A minibinder against malate dehydrogenase, mutation by mutation

The surface our binder covers is a stretch of beta strands bordered by loops and a little helix, where valines and aromatic rings lie among polar and charged side chains. It belongs to malate dehydrogenase from Agaricomycetes.

Here is the target sequence, which may be one domain of the protein: MYRFAITVLLALSAIATPIRNVGDPARHTLVVPAGLATPRGPASAILLGVGVQNYTCTEAGTYAAAGAVAELFDISNLDPRAFQTSQDVAMEAWTRTAEVRSANAVRRAIRGNIPNAGEHYFVTSPSGTGISPIWDQRSNDPRRNNPDAFVIGAKAGGIPAPTGPQDVDWLEISNVQGKLARTVYRTDTRGGPAPASCIPGSPVLSVKYTSKYWLFGSTL

And here is our starting minibinder, 92 residues long: GSQYEFMQSLFLGDDDDPDDPDASPLERRARQDKYLALFNMIAYLGGKNGKQDPDAVRLLAAMVKKVKDPKLRKQMLASLKKNNVDISPYLQ

A model of the two together, with the target as the first chain:
Amino acid sequence: MYRFAITVLLALSAIATPIRNVGDPARHTLVVPAGLATPRGPASAILLGVGVQNYTCTEAGTYAAAGAVAELFDISNLDPRAFQTSQDVAMEAWTRTAEVRSANAVRRAIRGNIPNAGEHYFVTSPSGTGISPIWDQRSNDPRRNNPDAFVIGAKAGGIPAPTGPQDVDWLEISNVQGKLARTVYRTDTRGGPAPASCIPGSPVLSVKYTSKYWLFGSTL
Amino acid sequence: GSQYEFMQSLFLGDDDDPDDPDASPLERRARQDKYLALFNMIAYLGGKNGKQDPDAVRLLAAMVKKVKDPKLRKQMLASLKKNNVDISPYLQ
Repeated sequence: MYRFAITVLLALSAIATPIRNVGDPARHTLVVPAGLATPRGPASAILLGVGVQNYTCTEAGTYAAAGAVAELFDISNLDPRAFQTSQDVAMEAWTRTAEVRSANAVRRAIRGNIPNAGEHYFVTSPSGTGISPIWDQRSNDPRRNNPDAFVIGAKAGGIPAPTGPQDVDWLEISNVQGKLARTVYRTDTRGGPAPASCIPGSPVLSVKYTSKYWLFGSTL
Repeated sequence: GSQYEFMQSLFLGDDDDPDDPDASPLERRARQDKYLALFNMIAYLGGKNGKQDPDAVRLLAAMVKKVKDPKLRKQMLASLKKNNVDISPYLQ
């Protein structure tokens, strides 16, 4: 027993805040442009999304949005300079990587602690028709044992990205289901739009993007 | 690989086995929900506009074959029917 006390002391050095622990989102403030509602209070979480926007080609020869798939990283503990540029650094790394998994390339490129913080994808809408966005932390520590650690949302507002049309819109998304957030903002978007036209019958198109996702009003 | 295989690799980690016997019941349900969500999204994309995208169909068939839980498999087959996707060419 006493000889395991030395092992326990070595384990006490591992008790110091793990990399995957909760960041401090109050270190950063979201200021939204005109056209989006001003959030109330501090963010509950601030996540970097790295993934793709999906599109299908319509019979009219234009791409229609068909959801997104993104890995989420907690960026709340980045210092202000690293935080401000995180979507750009991630987009550069994401664009260059041949890896099918973005996490290692993004972690190498962004200096600082950015633990994996879940997934963003689309599900069948609660209405039963169409698809709705979800931010999901149920498969990731520390929330993997909380069945309510997700949010399904609906678009409440949107504006063109301030950086121009090469970047997908900034969005405000209101809670429809789940307790992870009452409101989600997609901001600081990079990439993601489809080309202006397509030939009907073209395969699904996936376009790389990054963004910040600000989560407000968690009731977990 | 195809765009669908790329999405699968982005979405699922090595530890996202929907049949992992060592996972708690709650963890197993979360993994199964995530696996089914990816499956449904690929089925939706692969069957959209009446097309049978062969890259999607091939992956969907492989995903069905991998799953051992009969309840999850039944939900996956229901999703294929809803999206008019036929995986039978890849079951033989």

All the structures and binding effects we discuss are model predictions, not experimental findings.

We begin in the binder's second helix. With p.Lys34Asn, predicted binding weakens sharply. The lysine lies against target Glu119 and forms a salt bridge with it. Asparagine is shorter and uncharged, so losing that pairing is a plausible cause, though the mutant cannot be placed reliably on the target. We keep the starting design.

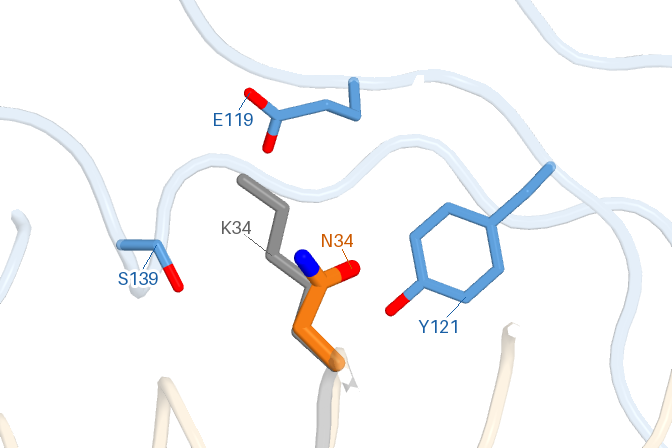
The p.Lys34Asn mutant overlaid on the earlier pose, with the old side chain gray, the new one orange, and target Glu119, Tyr121 and Ser139 blue. These views use one predicted model apiece and draw its polar contacts as dashes; the text counts only contacts that most of the models share.

One turn back along that helix, p.Ala30Glu is likely very detrimental to binding, relative to the best design so far. The alanine rests against Arg138 in a target loop. You might expect glutamate to pair with that arginine, yet no trustworthy binding arrangement emerges. Perhaps there is only room for a small side chain. Alanine stays.

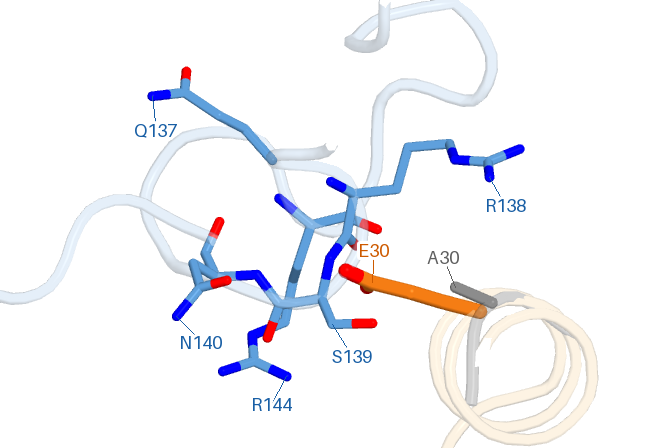
The p.Ala30Glu mutant overlaid on the earlier pose, near target Gln137, Arg138 and Arg144.

Now to the first helix. Relative to the best design so far, p.Met7Gln is predicted to bind better. Methionine touches target Val69; glutamine keeps that contact and adds a hydrogen bond to target Asn54. Elsewhere, binder Phe6 reaches target Val52, binder Ser24 hydrogen bonds to target Asn145, and binder Lys34 shifts its packing from target Glu119 to Tyr121. A long side chain with a polar tip may suit this partly polar spot. We carry Gln7 forward.

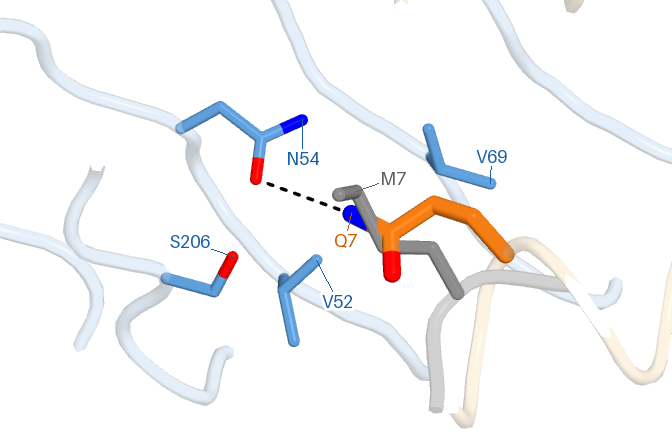
The p.Met7Gln mutation beside target Val52, Asn54, Val69 and Ser206.

The p.Leu10Tyr mutation, also in the first helix, severely compromises predicted affinity. Leucine only grazes target Val69, Glu71, Arg101 and Glu119. Tyrosine presses against target Gly51, Ala70, Glu71 and Trp94 and hydrogen bonds to the backbone of Val50. These richer contacts do not explain the loss, although accommodating a bulky ring could carry a cost. We keep leucine.

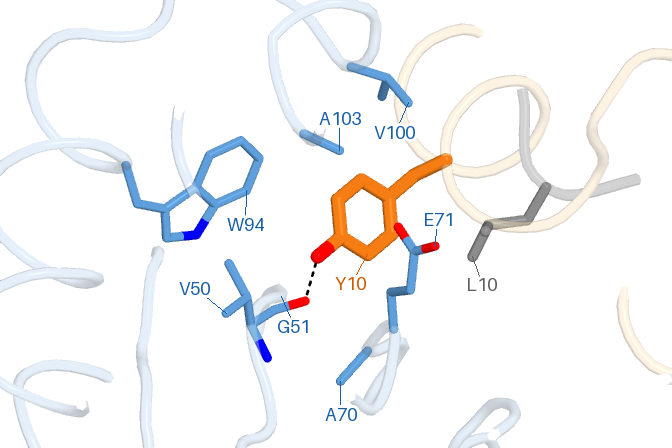
The p.Leu10Tyr mutation among target Val50, Gly51, Ala70, Glu71 and Trp94.

With p.Lys48Arg, in the second helix, predicted binding holds about steady. Both side chains lie against target Thr56, and arginine adds a hydrogen bond to it. One long, positive residue seems to stand in for the other, with the new bond perhaps just replacing one to water. Lysine stays.

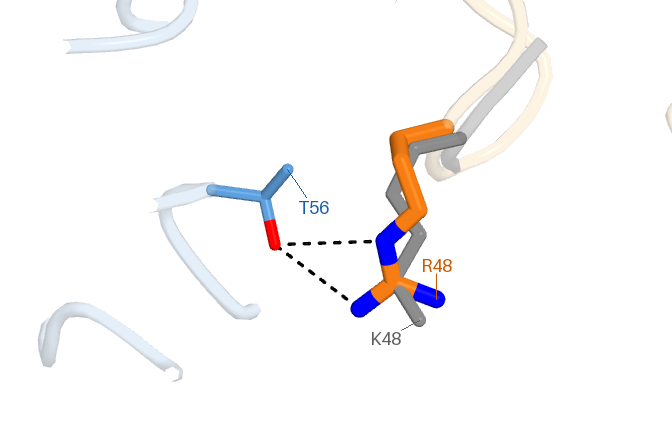
The p.Lys48Arg mutation beside target Thr56.

The next mutant combines p.Gln7Asp, p.Ala37Gln, p.Pro89Asp and p.Tyr90Leu, and is expected to be highly detrimental to binding. Beforehand, binder Gln7 meets target Asn54 and Val69, and Ala37, in the binder's second helix, sits against target Tyr121. Binder loop residues 89 and 90 make no lasting contact. The mutant has no dependable pose, so we can only infer: aspartate may put charge beside a hydrophobic valine, or glutamine may crowd the tyrosine. No single mutation can be blamed, and none is kept.

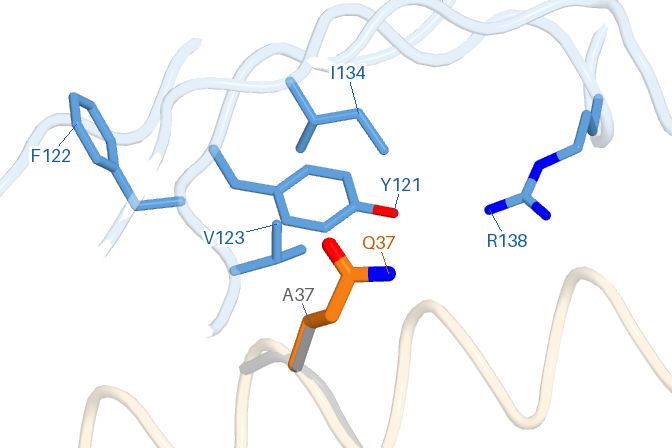
The p.Ala37Gln mutation overlaid on the earlier pose, near target Tyr121, Phe122 and Val123.

Relative to the best design so far, p.Gly13Ser binds better in the prediction. Neither glycine nor serine at this first-helix position holds a contact with the target, so the interface offers no explanation. Glycine is very flexible, and replacing it may steady the helix. We carry Ser13 forward with Gln7.

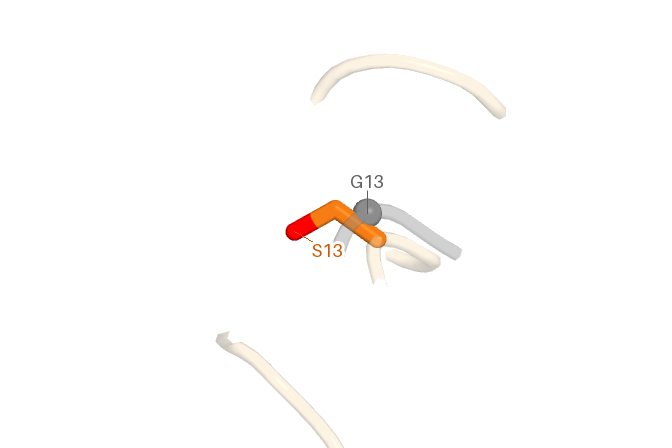
The p.Gly13Ser mutation, with no target residue close enough to draw.

Together, the mutations p.Gln3Pro, p.Ser9Ala, p.Leu45Met and p.Val57Ala boost predicted affinity. In the binder's opening loop, Gln3 only skims the target, whereas Pro3 rests on target Val204 and makes a backbone hydrogen bond to Ser206. In the first helix, Ala9 loses serine's backbone hydrogen bond to target Arg101 but touches both Arg101 and Val100. In the second, Met45 keeps leucine's contact with target Val204 and extends to Asn54, Thr56 and Ala66. Position 57, in the third helix, has no stable contact either way.

Meanwhile, binder Met41 moves from target Val69 to Phe122, and binder Phe6 and Ala30 lose packing against target Glu71 and Arg138, respectively. A rigid proline and a flexible methionine may each improve the fit, but we cannot divide the credit. All four mutations go forward.

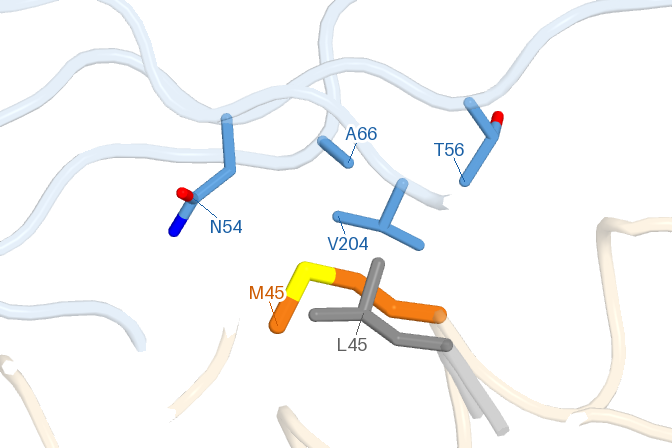
The p.Leu45Met mutation among target Asn54, Thr56, Ala66 and Val204.

With p.Phe11His, in the first helix, computed binding is essentially unchanged. Phenylalanine touches target Val69, Glu119 and Tyr121, while the more polar histidine settles against none of them. Its neighbours may compensate: binder Leu10 picks up target Val69, and binder Phe6 trades target Gly51 and Val69 for Val100 and Ser206, although binder Pro3 loses its hydrogen bond. We retain Phe11.

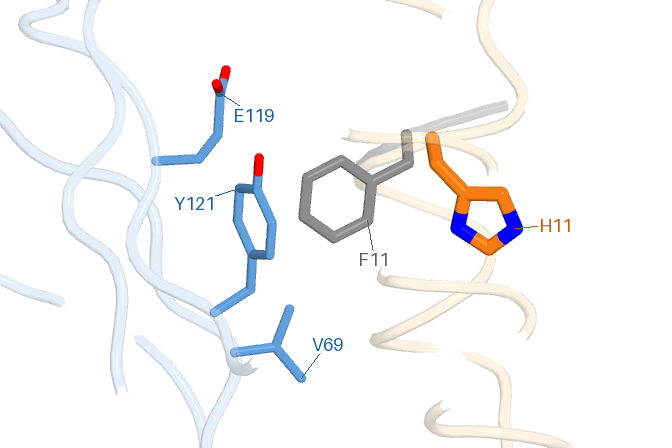
The p.Phe11His mutation beside target Val69, Glu119 and Tyr121.

The combination of p.Phe6Ser, p.Ser13Asn, p.Asp14Asn and p.Leu26Ile is predicted to be detrimental, relative to the best design so far. From the first helix, Phe6 nestles among target Gly51, Val52, Val69, Ala70, Trp94 and Arg101; serine merely brushes Val52, Val69 and Val100. Binder Asn13 just reaches target Arg101, loop position 14 remains unengaged, and Ile26, in the second helix, preserves leucine's contacts with target Asn145 and Pro147. Removing the ring from a largely hydrophobic patch is the natural suspect, though it is not tested alone. We keep none of these.

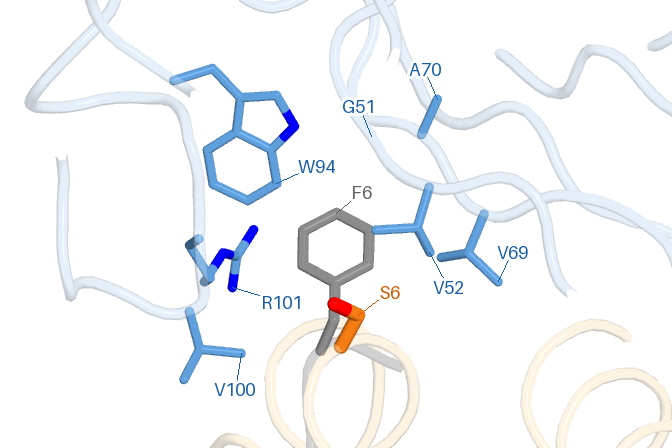
The p.Phe6Ser mutation among target Val52, Val69, Trp94, Val100 and Arg101.

Compared with the best design so far, p.Glu5Thr is expected to bind far worse. Both residues touch target Val100 from the first helix, so the local contact does not explain it. Farther away, some packing is gained, but hydrogen bonds vanish between binder Lys34 and target Ser139, and between binder Lys82 and the backbone of target Gly128. Threonine branches close to the backbone and suits helices less well, which might shift how the binder sits. Glutamate stays.

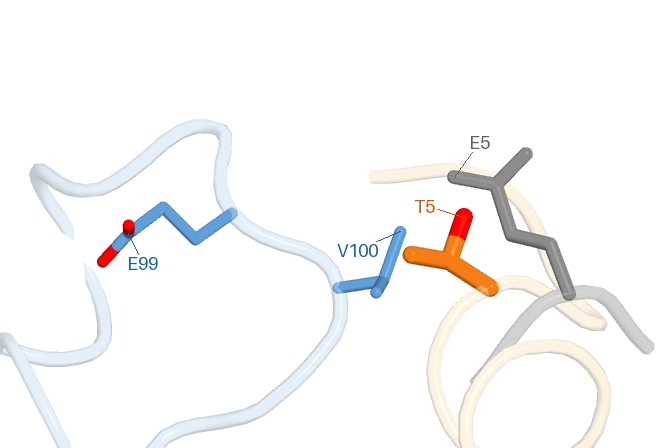
The p.Glu5Thr mutation beside target Glu99 and Val100.

The mutations p.Phe11Ile, p.Leu26Tyr, p.Tyr44Phe and p.Asn49Asp together leave predicted affinity about where it is. Ile11 gives up phenylalanine's contacts, as histidine does. Along the second helix, Tyr26 still meets target Asn145 and Pro147, while Phe44 loses tyrosine's hold on target Ala66 and Ile131. Binder Asn49 lightly touches the target around Thr56 and Cys57, and its replacement puts a negative charge near target Glu59. The hydrogen bonds to target Ser139 and Gly128 disappear here too, so their loss need not be costly. Renewed packing on target Glu71 and Arg138 offers no clear explanation, since it also appears with p.Glu5Thr. We leave this set behind.

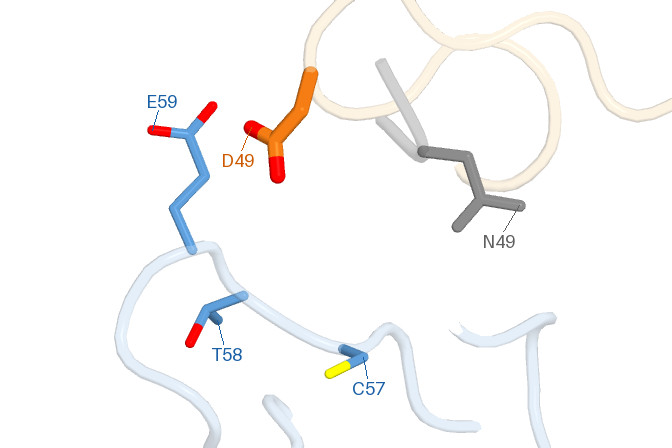
The p.Asn49Asp mutation near target Cys57, Thr58 and Glu59, with the old binder overlaid on the new pose.

With p.Gln7Met, which restores the starting residue, modelled binding weakens greatly. Both side chains touch target Val69. With methionine, binder Leu10 and Met41 also gather on that valine, while binder Pro3 loses its hydrogen bond to target Ser206, Glu5 leaves target Val100, and Phe6 shifts from target Gly51 to Val100. Notice that Gln7 shows no steady bond to target Asn54 in the best design so far. Its advantage may therefore lie in how it seats the first helix, beyond any single bond. We keep glutamine.

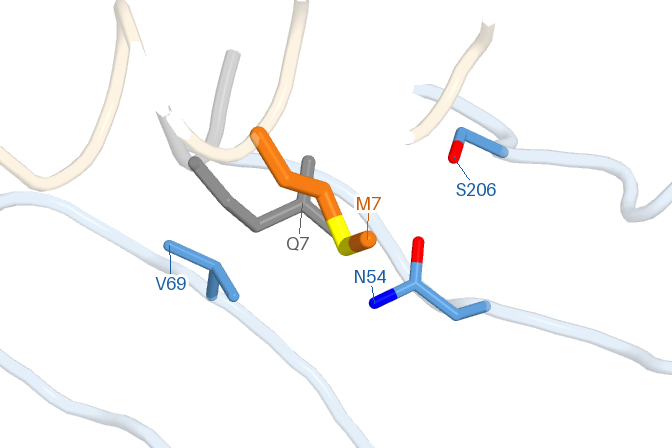
The p.Gln7Met mutation beside target Asn54, Val69 and Ser206.

Back in the second helix, p.Ala30Gly is expected to be detrimental to binding. Alanine by now only grazes target Arg138, and glycine has no lasting contact. Binder Phe11 also lets go of target Val69, Glu119 and Tyr121, while binder Leu38 reaches that tyrosine. Glycine may loosen the helix; taken with the glutamate result, this suggests a position suited to something small that favors helix. Alanine stays.

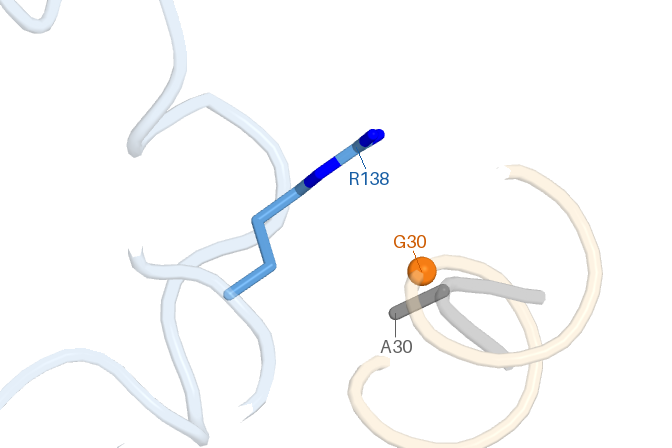
The p.Ala30Gly mutation beside target Arg138.

Relative to the best design so far, a mutant with p.Tyr4Leu, p.Phe6Trp, p.Leu26Val and p.Lys34Pro is predicted to bind far worse. Beforehand, binder Tyr4 rests on target Val204, Phe6 fills its hydrophobic patch, Leu26 meets target Asn145 and Pro147, and Lys34 engages target Glu119, Tyr121 and Ser139. Afterwards, the placement is too uncertain to read contacts from. Proline cannot make the salt bridge and tends to break helices, and tryptophan may be too large, but we cannot separate the effects. None is adopted.

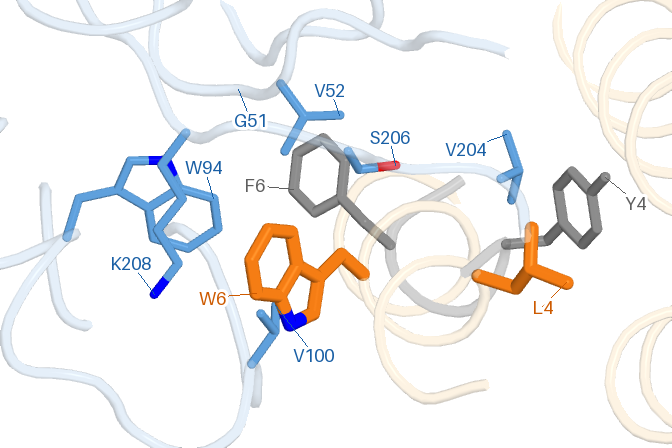
The p.Phe6Trp and p.Tyr4Leu mutations near target Val52, Trp94, Val100, Val204 and Ser206.

Our best design overall therefore carries p.Gln3Pro, p.Met7Gln, p.Ser9Ala, p.Gly13Ser, p.Leu45Met and p.Val57Ala. It is predicted to bind far better than the start, with a confidently modelled interface.

Here is its sequence: GSPYEFQQALFLSDDDDPDDPDASPLERRARQDKYLALFNMIAYMGGKNGKQDPDAARLLAAMVKKVKDPKLRKQMLASLKKNNVDISPYLQ

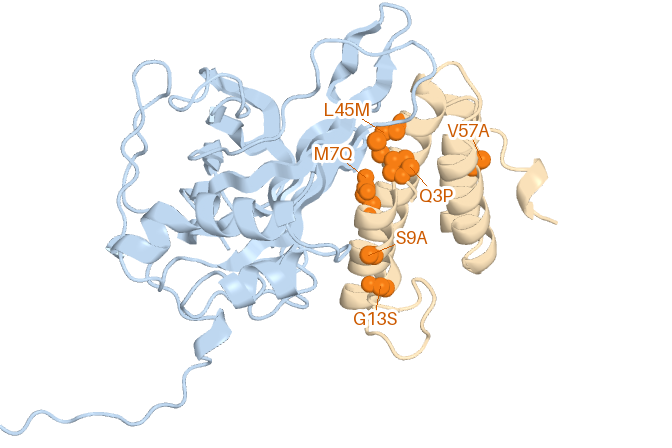
The whole final complex, with the target pale blue, the binder pale orange, and side chains that differ from the start as orange spheres.

So what does this target want? In the binder's first helix, the predictions favor glutamine at position 7 against target Val69, and serine over glycine at 13. Phenylalanine at 6 appears to suit the patch around target Val52, Val69 and Trp94, as Pro3 and Met45 suit the surface around target Val204, though that evidence comes from grouped mutations. In the second helix, they favor a long, positive lysine at 34 facing target Glu119, a small alanine at 30 near target Arg138 and, less certainly, another at 37 against target Tyr121.

Binder positions 11 and 48 look more forgiving, as does 26 within a group. The predictions argue against tyrosine at 10, threonine at 5, methionine at 7, glutamate or glycine at 30, and giving up the lysine at 34. Overall, they seem to favor side chains that fit the available space and support the helices over those that simply add contacts.